# Side-chain replacements in a minibinder against a Muscinae attacin domain

The starting design is a 64-residue minibinder with three helices and a proline-rich tail, modelled against an attacin C-terminal domain-containing protein from Muscinae. All structures and outcomes here reflect a computed view of the interface, and none comes from an experiment.

Target: MGLSLTTNTHGVSNLNVSISQTVGDEKFKTLAGLFANMSLEGAPFFRGVFGEIQFSGNSLGISYAHVAYNGINLQNYLRLNIFRDPYESIDLKMFHNETRFNNSFGFRRFGGNLSWTYFAGHSIGFGFSQSTALNTTAMEAIFKLNLWKSEKGNCSLDLNSNLIHFIRGPLEGHQDVMASLTISFAL

Starting design: QSDKDIDEVMDEFAKAHEEARERLKKEGKLKDRNKEVNKIKKKFYKKYPDKKQQLMMIFPPPKN

Modelled complex:
């Protein structure tokens, strides 16, 4: 859970706030929480709930949110740990996202990425996604840099960046860069 | 504000993008396509402010 500020190459900025509770042990954990995301250019925003099950280094999660225009957003993902030792991990993530507005328009986005995380919380990932909105396909590069971590390890500051390059559809050849600064707290 | 639904706005965007891409190709300025697409996105956010959040969730795809 935490607080993040995200911006992109269009100058669009979002503030995300979340709170959650974790129950379980190292072999099996359940996480559930609430979140809200708003555009700094004004309302409306989306707000919702999420849950995650963590098992043997893997995780399965879902979220459900109200979004602008009386719409809904449903997300789910599966993250599989391919390799892990004390210094690094390699993970495969697959996701599916569905958004519907006023029951008259909706779209789905799905994809996956392969990421490498170095033990200090730095990571690089590469993947792609496809969206039914405008039948677009994109490649993504995902970066995380842990800038600071508290002595107890329960608070962290991270810089996240995502490069998207469209390879199919009306946006073919276009790129966008997003960056976010995230403060996270463990409860 | 607008009577157009989001599907019509998306079709209009796709046409604007294709026209700009063809123009830049003919002028030998295809290296500028990213700047032009960003200008089109900003234009559409201003033209359809009541659909800005929907458009931001669509172009580009939402980040995870």
């Amino acid at each position: 859970m935490g607080l993040s500020l995200t911006t992109n190459t269009h100058g669009v900025s979002n503030l995300n706030v979340s709170i959650s509770q974790t129950v379980g042990d190292e072999k099996f954990k359940t996480l559930a929480g609430l979140f809200a995301n708003m555009s700094l250019e004004g309302a409306p925003f989306f707000r919702g709930v999420f849950g995650e099950i963590q098992f043997s280094g893997n995780s399965l999660g879902i979220s459900y949110a109200h979004v602008a225009y009386n719409g809904i957003n449903l997300q789910n993902y599966l993250r599989l740990n391919i390799f892990r030792d004390p210094y690094e991990s390699i993970d495969l993530k697959m996701f599916h996202n569905e958004t519907r507005f006023n029951n008259s328009f909706g779209f789905r986005r799905f994809g996956g990425n392969l990421s490498w995380t170095y033990f200090a919380g730095h990571s690089i990932g590469f993947g792609f996604s496809q969206s039914t909105a405008l039948n677009t396909t994109a490649m993504e590069a995902i970066f995380k840099l842990n800038l600071w971590k508290s002595e107890k390890g329960n608070c962290s500051l991270d810089l996240n960046s995502n490069l998207i390059h469209f390879i199919r559809g009306p946006l073919e050849g276009h790129q966008d860069v997003m960056a976010s600064l995230t403060i996270s707290f463990a409860l | 504000q607008s009577d157009k639904d989001i599907d019509e706005v998306m079709d209009e965007f796709a046409k604007a993008h294709e026209e700009a891409r063809e123009r830049l190709k003919k002028e030998g300025k295809l290296k500028d396509r990213n700047k032009e697409v960003n200008k089109i996105k900003k234009k559409f956010y201003k033209k359809y402010p009541d659909k800005k959040q929907q458009l931001m969730m669509i172009f580009p795809p939402p980040k995870n």

Helix 1 lies across the target's Phe105, Leu134, Pro170 and Leu171, and helix 2 meets target His10 and His174. Helix 3 rests on a largely aromatic surface that includes Tyr69, Phe101 and Phe107, while the tail reaches target Arg109, Phe166 and Met178. Each mutant is compared with the baseline, the best design up to that point.

## Helices 2 and 3 and the tail

The binder with Lys41Phe/Gln54Lys/Pro61Val is predicted to bind less avidly than the baseline. Originally, Lys41 hydrogen-bonds to target His10 and His174, Gln54 lies against target Tyr69 and Phe101, and Pro61 meets target Arg109 and Phe166. The mutant cannot be placed reliably. Phenylalanine cannot supply lysine's hydrogen bonds, but any of the replacements could be responsible.

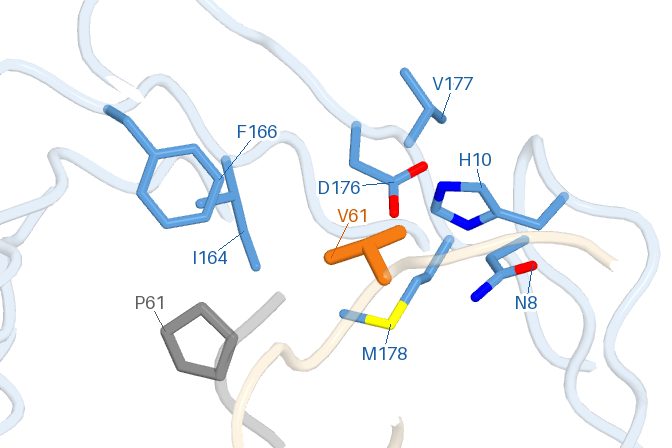
Pro61Val near target His10, Phe166 and Met178, overlaid on the earlier pose, with the old side chain gray, the new one orange and target residues blue, as in all close-ups. Throughout, dashed lines are the polar contacts of just the one model drawn; a bond that most other predictions lack is treated as absent in the text.

Swapping in Val37Leu/Pro60Ser should leave an about equally good binder, according to the prediction. On helix 2, the longer Leu37 keeps target His174 and also reaches Leu171. In the tail, the Ser60 hydroxyl allows hydrogen bonds to target Asn8 and His10, where proline only grazed the surface. Binder Lys63 loses target Met178, and the added contacts bring no net benefit, so the baseline stands.

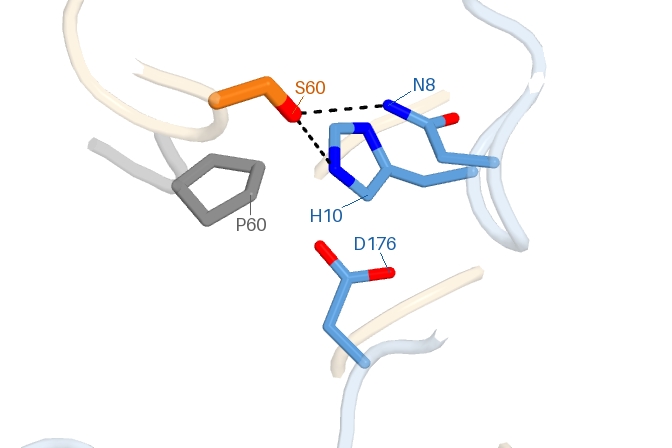
Pro60Ser with target Asn8, His10 and Asp176, the old binder overlaid on the new pose.

Lys42Leu/Phe59Tyr is expected to weaken binding. Binder Lys42 has no persistent target partner, whereas Phe59 on helix 3 rests against target Leu134. The mutant has no dependable pose. A hydroxyl may be unwelcome beside that leucine, although an effect of Leu42 on helix 2 cannot be excluded.

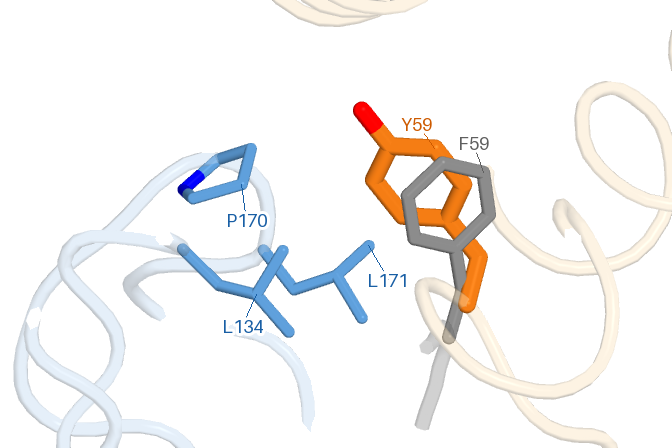
Phe59Tyr with target Leu134, Pro170 and Leu171.

The binder with Lys63Leu is predicted to bind about as avidly as the baseline. Lys63 lies against target Met178, and leucine, though chemically suited to methionine, only brushes it. This tail contact appears to contribute little, and the starting design remains the baseline.

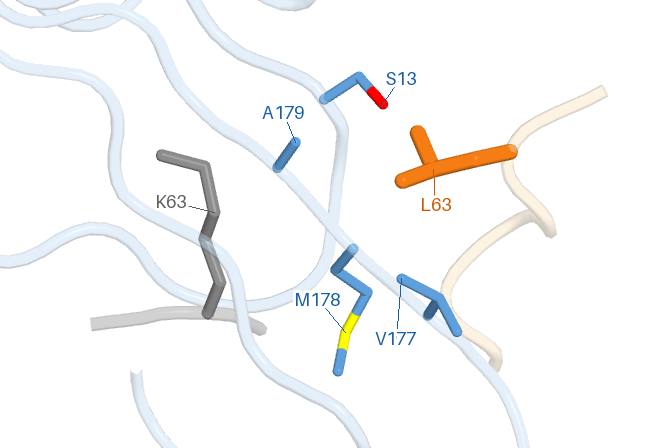
Lys63Leu with target Ser13, Val177, Met178 and Ala179, the old binder overlaid on the new pose.

## Helix 1 and the tail

Swapping in Asp7Ala yields a stronger binder in the prediction. Both side chains contact target Phe105 from helix 1. Alanine probably helps by removing a carboxylate from beside a nonpolar ring, and it also favors helical structure. Binder Ile58 gains target Phe101, while Lys63 leaves Met178. This mutant becomes the baseline.

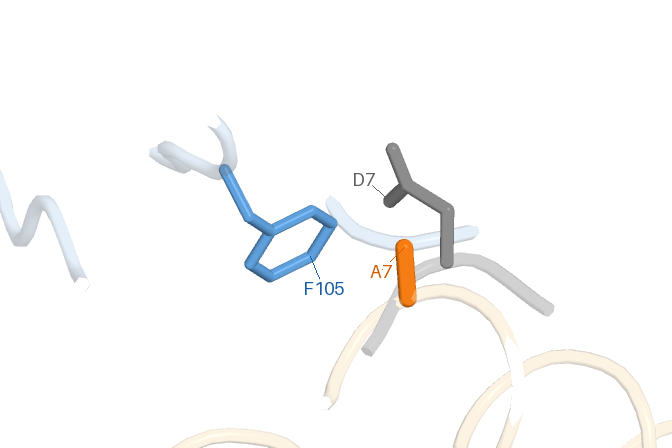
Asp7Ala with target Phe105.

Glu18Leu/Pro60Leu is expected to reduce affinity. Glu18 rests on target Pro170, which Leu18 scarcely reaches. Position 60 trades target Arg109 for Asn8, His10 and Val12. The binder shifts, with Arg33 losing its hydrogen bond to the target Pro170 backbone and Ile58 and Phe59 losing target Phe101 and Leu171, respectively. These losses may outweigh the contacts gained, and neither leucine is kept.

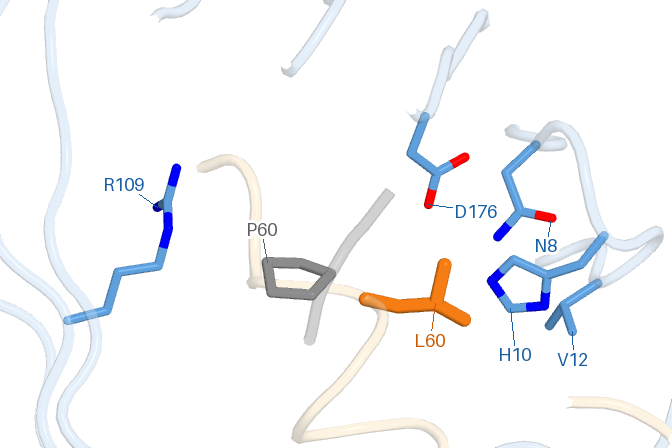
Pro60Leu with target Asn8, His10, Val12, Arg109 and Asp176.

The binder with Met10Ala/Pro62Gly is predicted to bind more avidly than the baseline. Both replacements reduce direct contact: position 10 largely withdraws from target Phe105 and Leu134, and position 62 from target Asn162, Ile164 and Met178. However, binder Ala14, Arg21 and Val37 gain contacts with target Leu134, Glu172 and Leu171, respectively. Less bulk or a more flexible tail may let the helices settle better. Both replacements are retained.

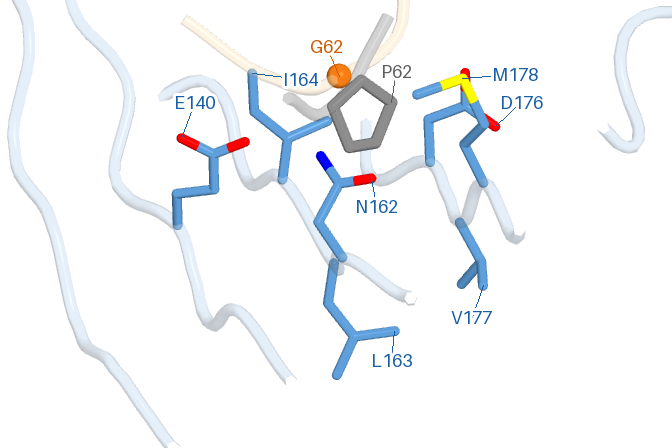
Pro62Gly with target Glu140, Asn162, Ile164 and Met178.

Swapping in Ala10Lys/His17Asn/Lys63Gln is predicted to leave a stronger binder. Lys10 restores contact with target Phe105 and Leu134, presumably through its aliphatic stem, and Asn17 keeps histidine's partners, target Pro170 and Leu171. Gln63 preserves a backbone hydrogen bond to target Glu140, adds hydrogen bonds to Asn113 and the Phe128 backbone, and lies against Phe95 and Ile142. The pose moves, and binder Lys41 forms a salt bridge with target Asp176. The replacements enter the baseline together, their separate contributions unresolved.

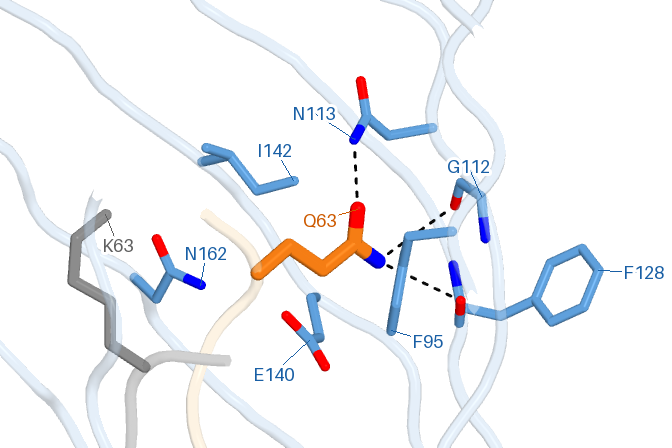
Lys63Gln with target Phe95, Asn113, Phe128, Glu140 and Ile142, the old binder overlaid on the new pose.

Ala14Arg/Glu18Gln is expected to weaken binding. Both helix 1 positions face target Pro170. Arg14 additionally reaches target Leu134, while Gln18 makes only marginal contact. The binder shifts, and Gln53, Met56 and Met57 of helix 3 lose contacts with the target loop from Gly42 to Pro44. A bulky charged group against this nonpolar patch is a plausible cause, though it is not tested alone. The mutant is set aside.

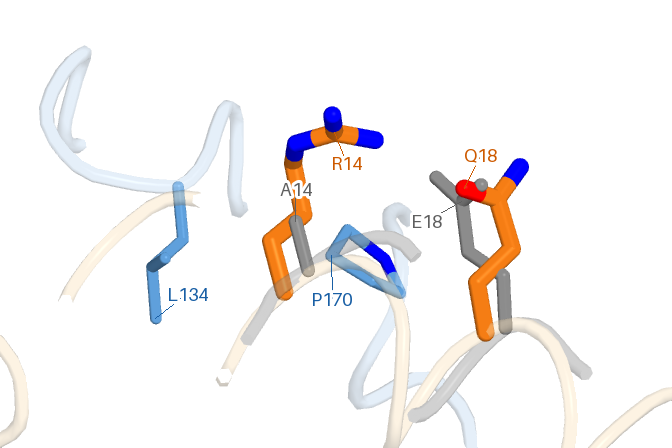
Ala14Arg/Glu18Gln with target Leu134 and Pro170.

The binder with Ala7Met/Pro61Lys/Gly62Arg is predicted to bind about as avidly as the baseline. Met7 contacts target Phe105 just as alanine does, consistent with a site that accepts nonpolar side chains of different sizes. Lys61 moves from target Arg109 to Leu5, Thr6 and Met178, and Arg62 lacks the backbone hydrogen bond that Gly62 makes to target Arg109. The baseline is unchanged.

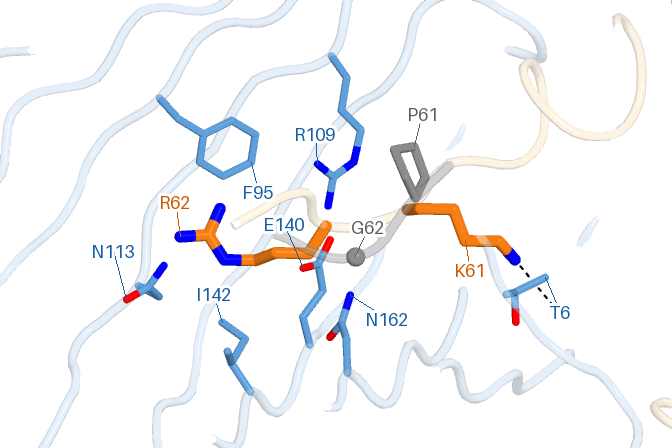
Pro61Lys/Gly62Arg with target Thr6, Arg109, Glu140 and Asn162.

## Helix 2 and the target's His174 region

Swapping in Asn34Ser gives a stronger binder in the prediction. Like asparagine, serine hydrogen-bonds to target His174 and the Gln175 backbone. Meanwhile, binder Lys41 loses its bonds to target His174 and Asp176, and Pro61 leaves target Arg109, so the contacts alone do not explain the gain. A shorter polar side chain may make the same bonds with less strain. Ser34 joins the baseline.

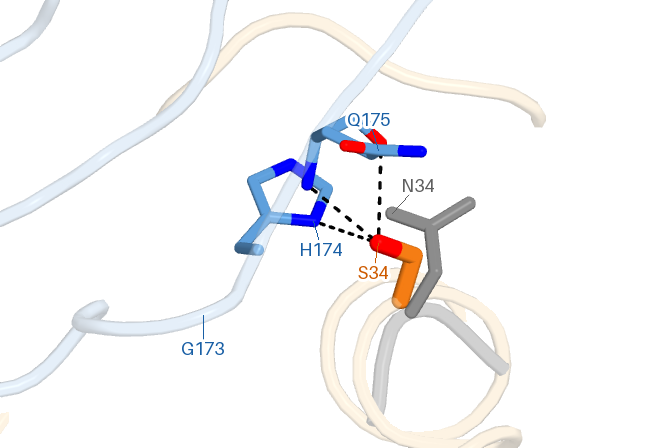
Asn34Ser with target Gly173, His174 and Gln175.

Ile6Phe/Ser34His/Asp50Phe is expected to weaken binding severely. Phe6 keeps isoleucine's contacts with target Phe101 and Phe105. His34 keeps serine's hydrogen bonds while pressing against target His174 and Gln175, and Phe50 meets target Tyr69, which aspartate hardly reaches. Yet the pose changes, separating binder Phe13 from target Leu134 and binder Gln53 from target Gly42 and Ala43. The combined bulk of the rings may prevent the helices from seating together. None is carried forward.

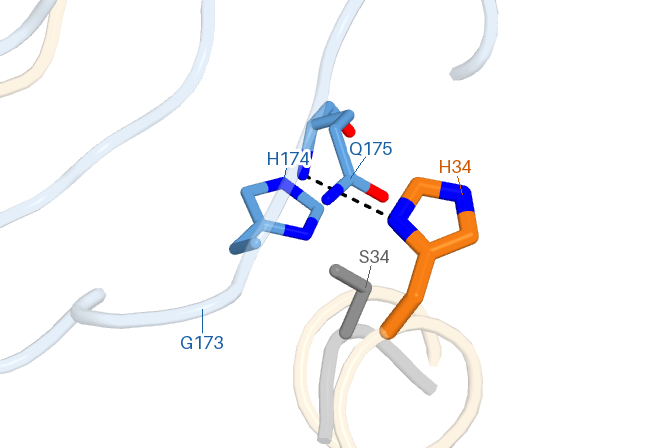
Ser34His with target Gly173, His174 and Gln175.

## Loop positions and helix 1

The binder with Pro60His is predicted to bind about as avidly as the baseline. Pro60 now lies against target Phe166, Leu171 and His174. Histidine instead meets target His10 and Gly11 and hydrogen-bonds to Asp176. Binder Lys41 regains its polar contacts, but Gln53 loses target Gly42 and Pro44, and Ile6 loses target Phe101. Gains and losses seem to cancel, and the baseline stands.

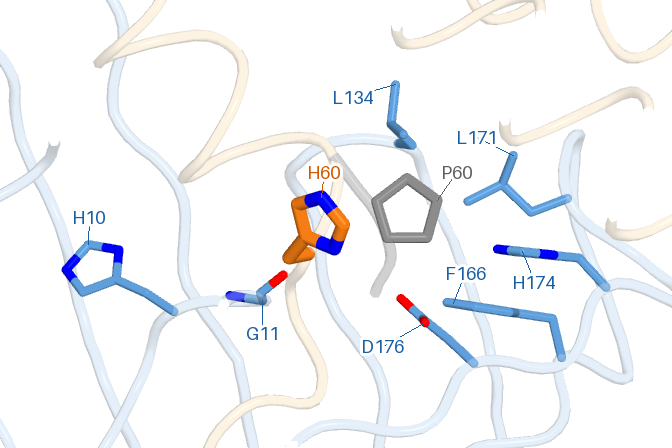
Pro60His with target His10, Gly11, Phe166, Leu171, His174 and Asp176.

Swapping in Asp5Thr/Glu18Ile/Pro60Asn is predicted to leave a stronger binder. Asp5 only skims target Ser104, and Thr5 has no lasting contact. Ile18 stays on target Pro170, offering a nonpolar surface in place of a charge, and Asn60 leaves proline's partners for target His10. Isoleucine suits a proline ring, but leucine at position 18 belonged to a mutant with weaker predicted binding, so hydrophobicity alone is no secure explanation. All three replacements are retained.

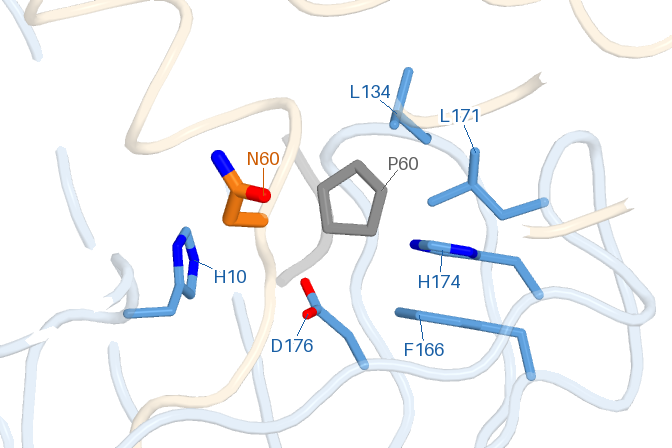
Pro60Asn with target His10, Phe166, Leu171, His174 and Asp176.

Asp50Gln is expected to leave binding essentially as is. This loop position goes from glancing contact with target Tyr69 to a hydrogen bond through the binder's backbone, which needs no particular side chain. Binder Gln53 gains target Ala68, while Asn60 loses target His10. The replacement is not adopted.

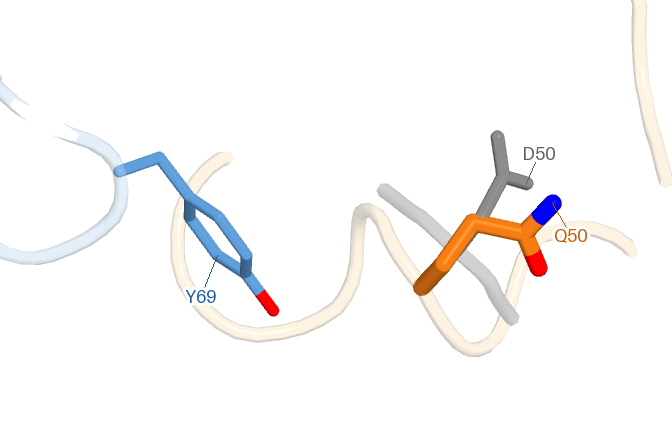
Asp50Gln with target Tyr69.

## What the predictions favor

The best design carries Asp5Thr/Asp7Ala/Met10Lys/His17Asn/Glu18Ile/Asn34Ser/Pro60Asn/Pro62Gly/Lys63Gln. It is predicted to bind far better than the starting design, and its interface is modelled with confidence.

Best design: QSDKTIAEVKDEFAKANIEARERLKKEGKLKDRSKEVNKIKKKFYKKYPDKKQQLMMIFNPGQN

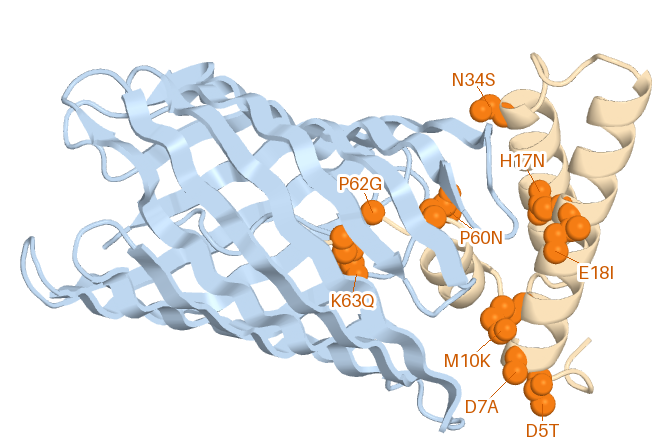
The whole complex, with the target pale blue, the binder pale orange and side chains that differ from the start as orange spheres.

The predictions favor nonpolar surface against the target's aromatic and leucine patches. On helix 1, Ile6, Ala7 and Lys10 cover target Phe105, Phe13 spans target Leu134 and Leu171, and Ala14 and Ile18 meet target Pro170. On helix 3, Met57 and Ile58 share target Phe101 and Phe107, with Gln54 against target Tyr69 and Gln53 and Met56 at the loop around target Ala43.

Polar partners suit the target stretch from Glu172 to Asp176. Binder Arg21 and Lys41 form salt bridges at its two ends, Arg33 hydrogen-bonds to its backbone, and Ser34 bonds to target His174 and Gln175. The best-supported choices, each tested alone, are alanine over aspartate at position 7 and serine over asparagine at position 34.

The tail appears more permissive. Its partners change between models, and the Gln63 contacts do not persist in the best design. Replacements to treat cautiously, all tested only in combination, are added rings at binder positions 6, 34 and 50, arginine at 14, leucine at 60, and changes to Lys41, Gln54 or Phe59. Overall, the predictions favor compact side chains that keep all three helices seated over larger ones that add a local contact while displacing the binder.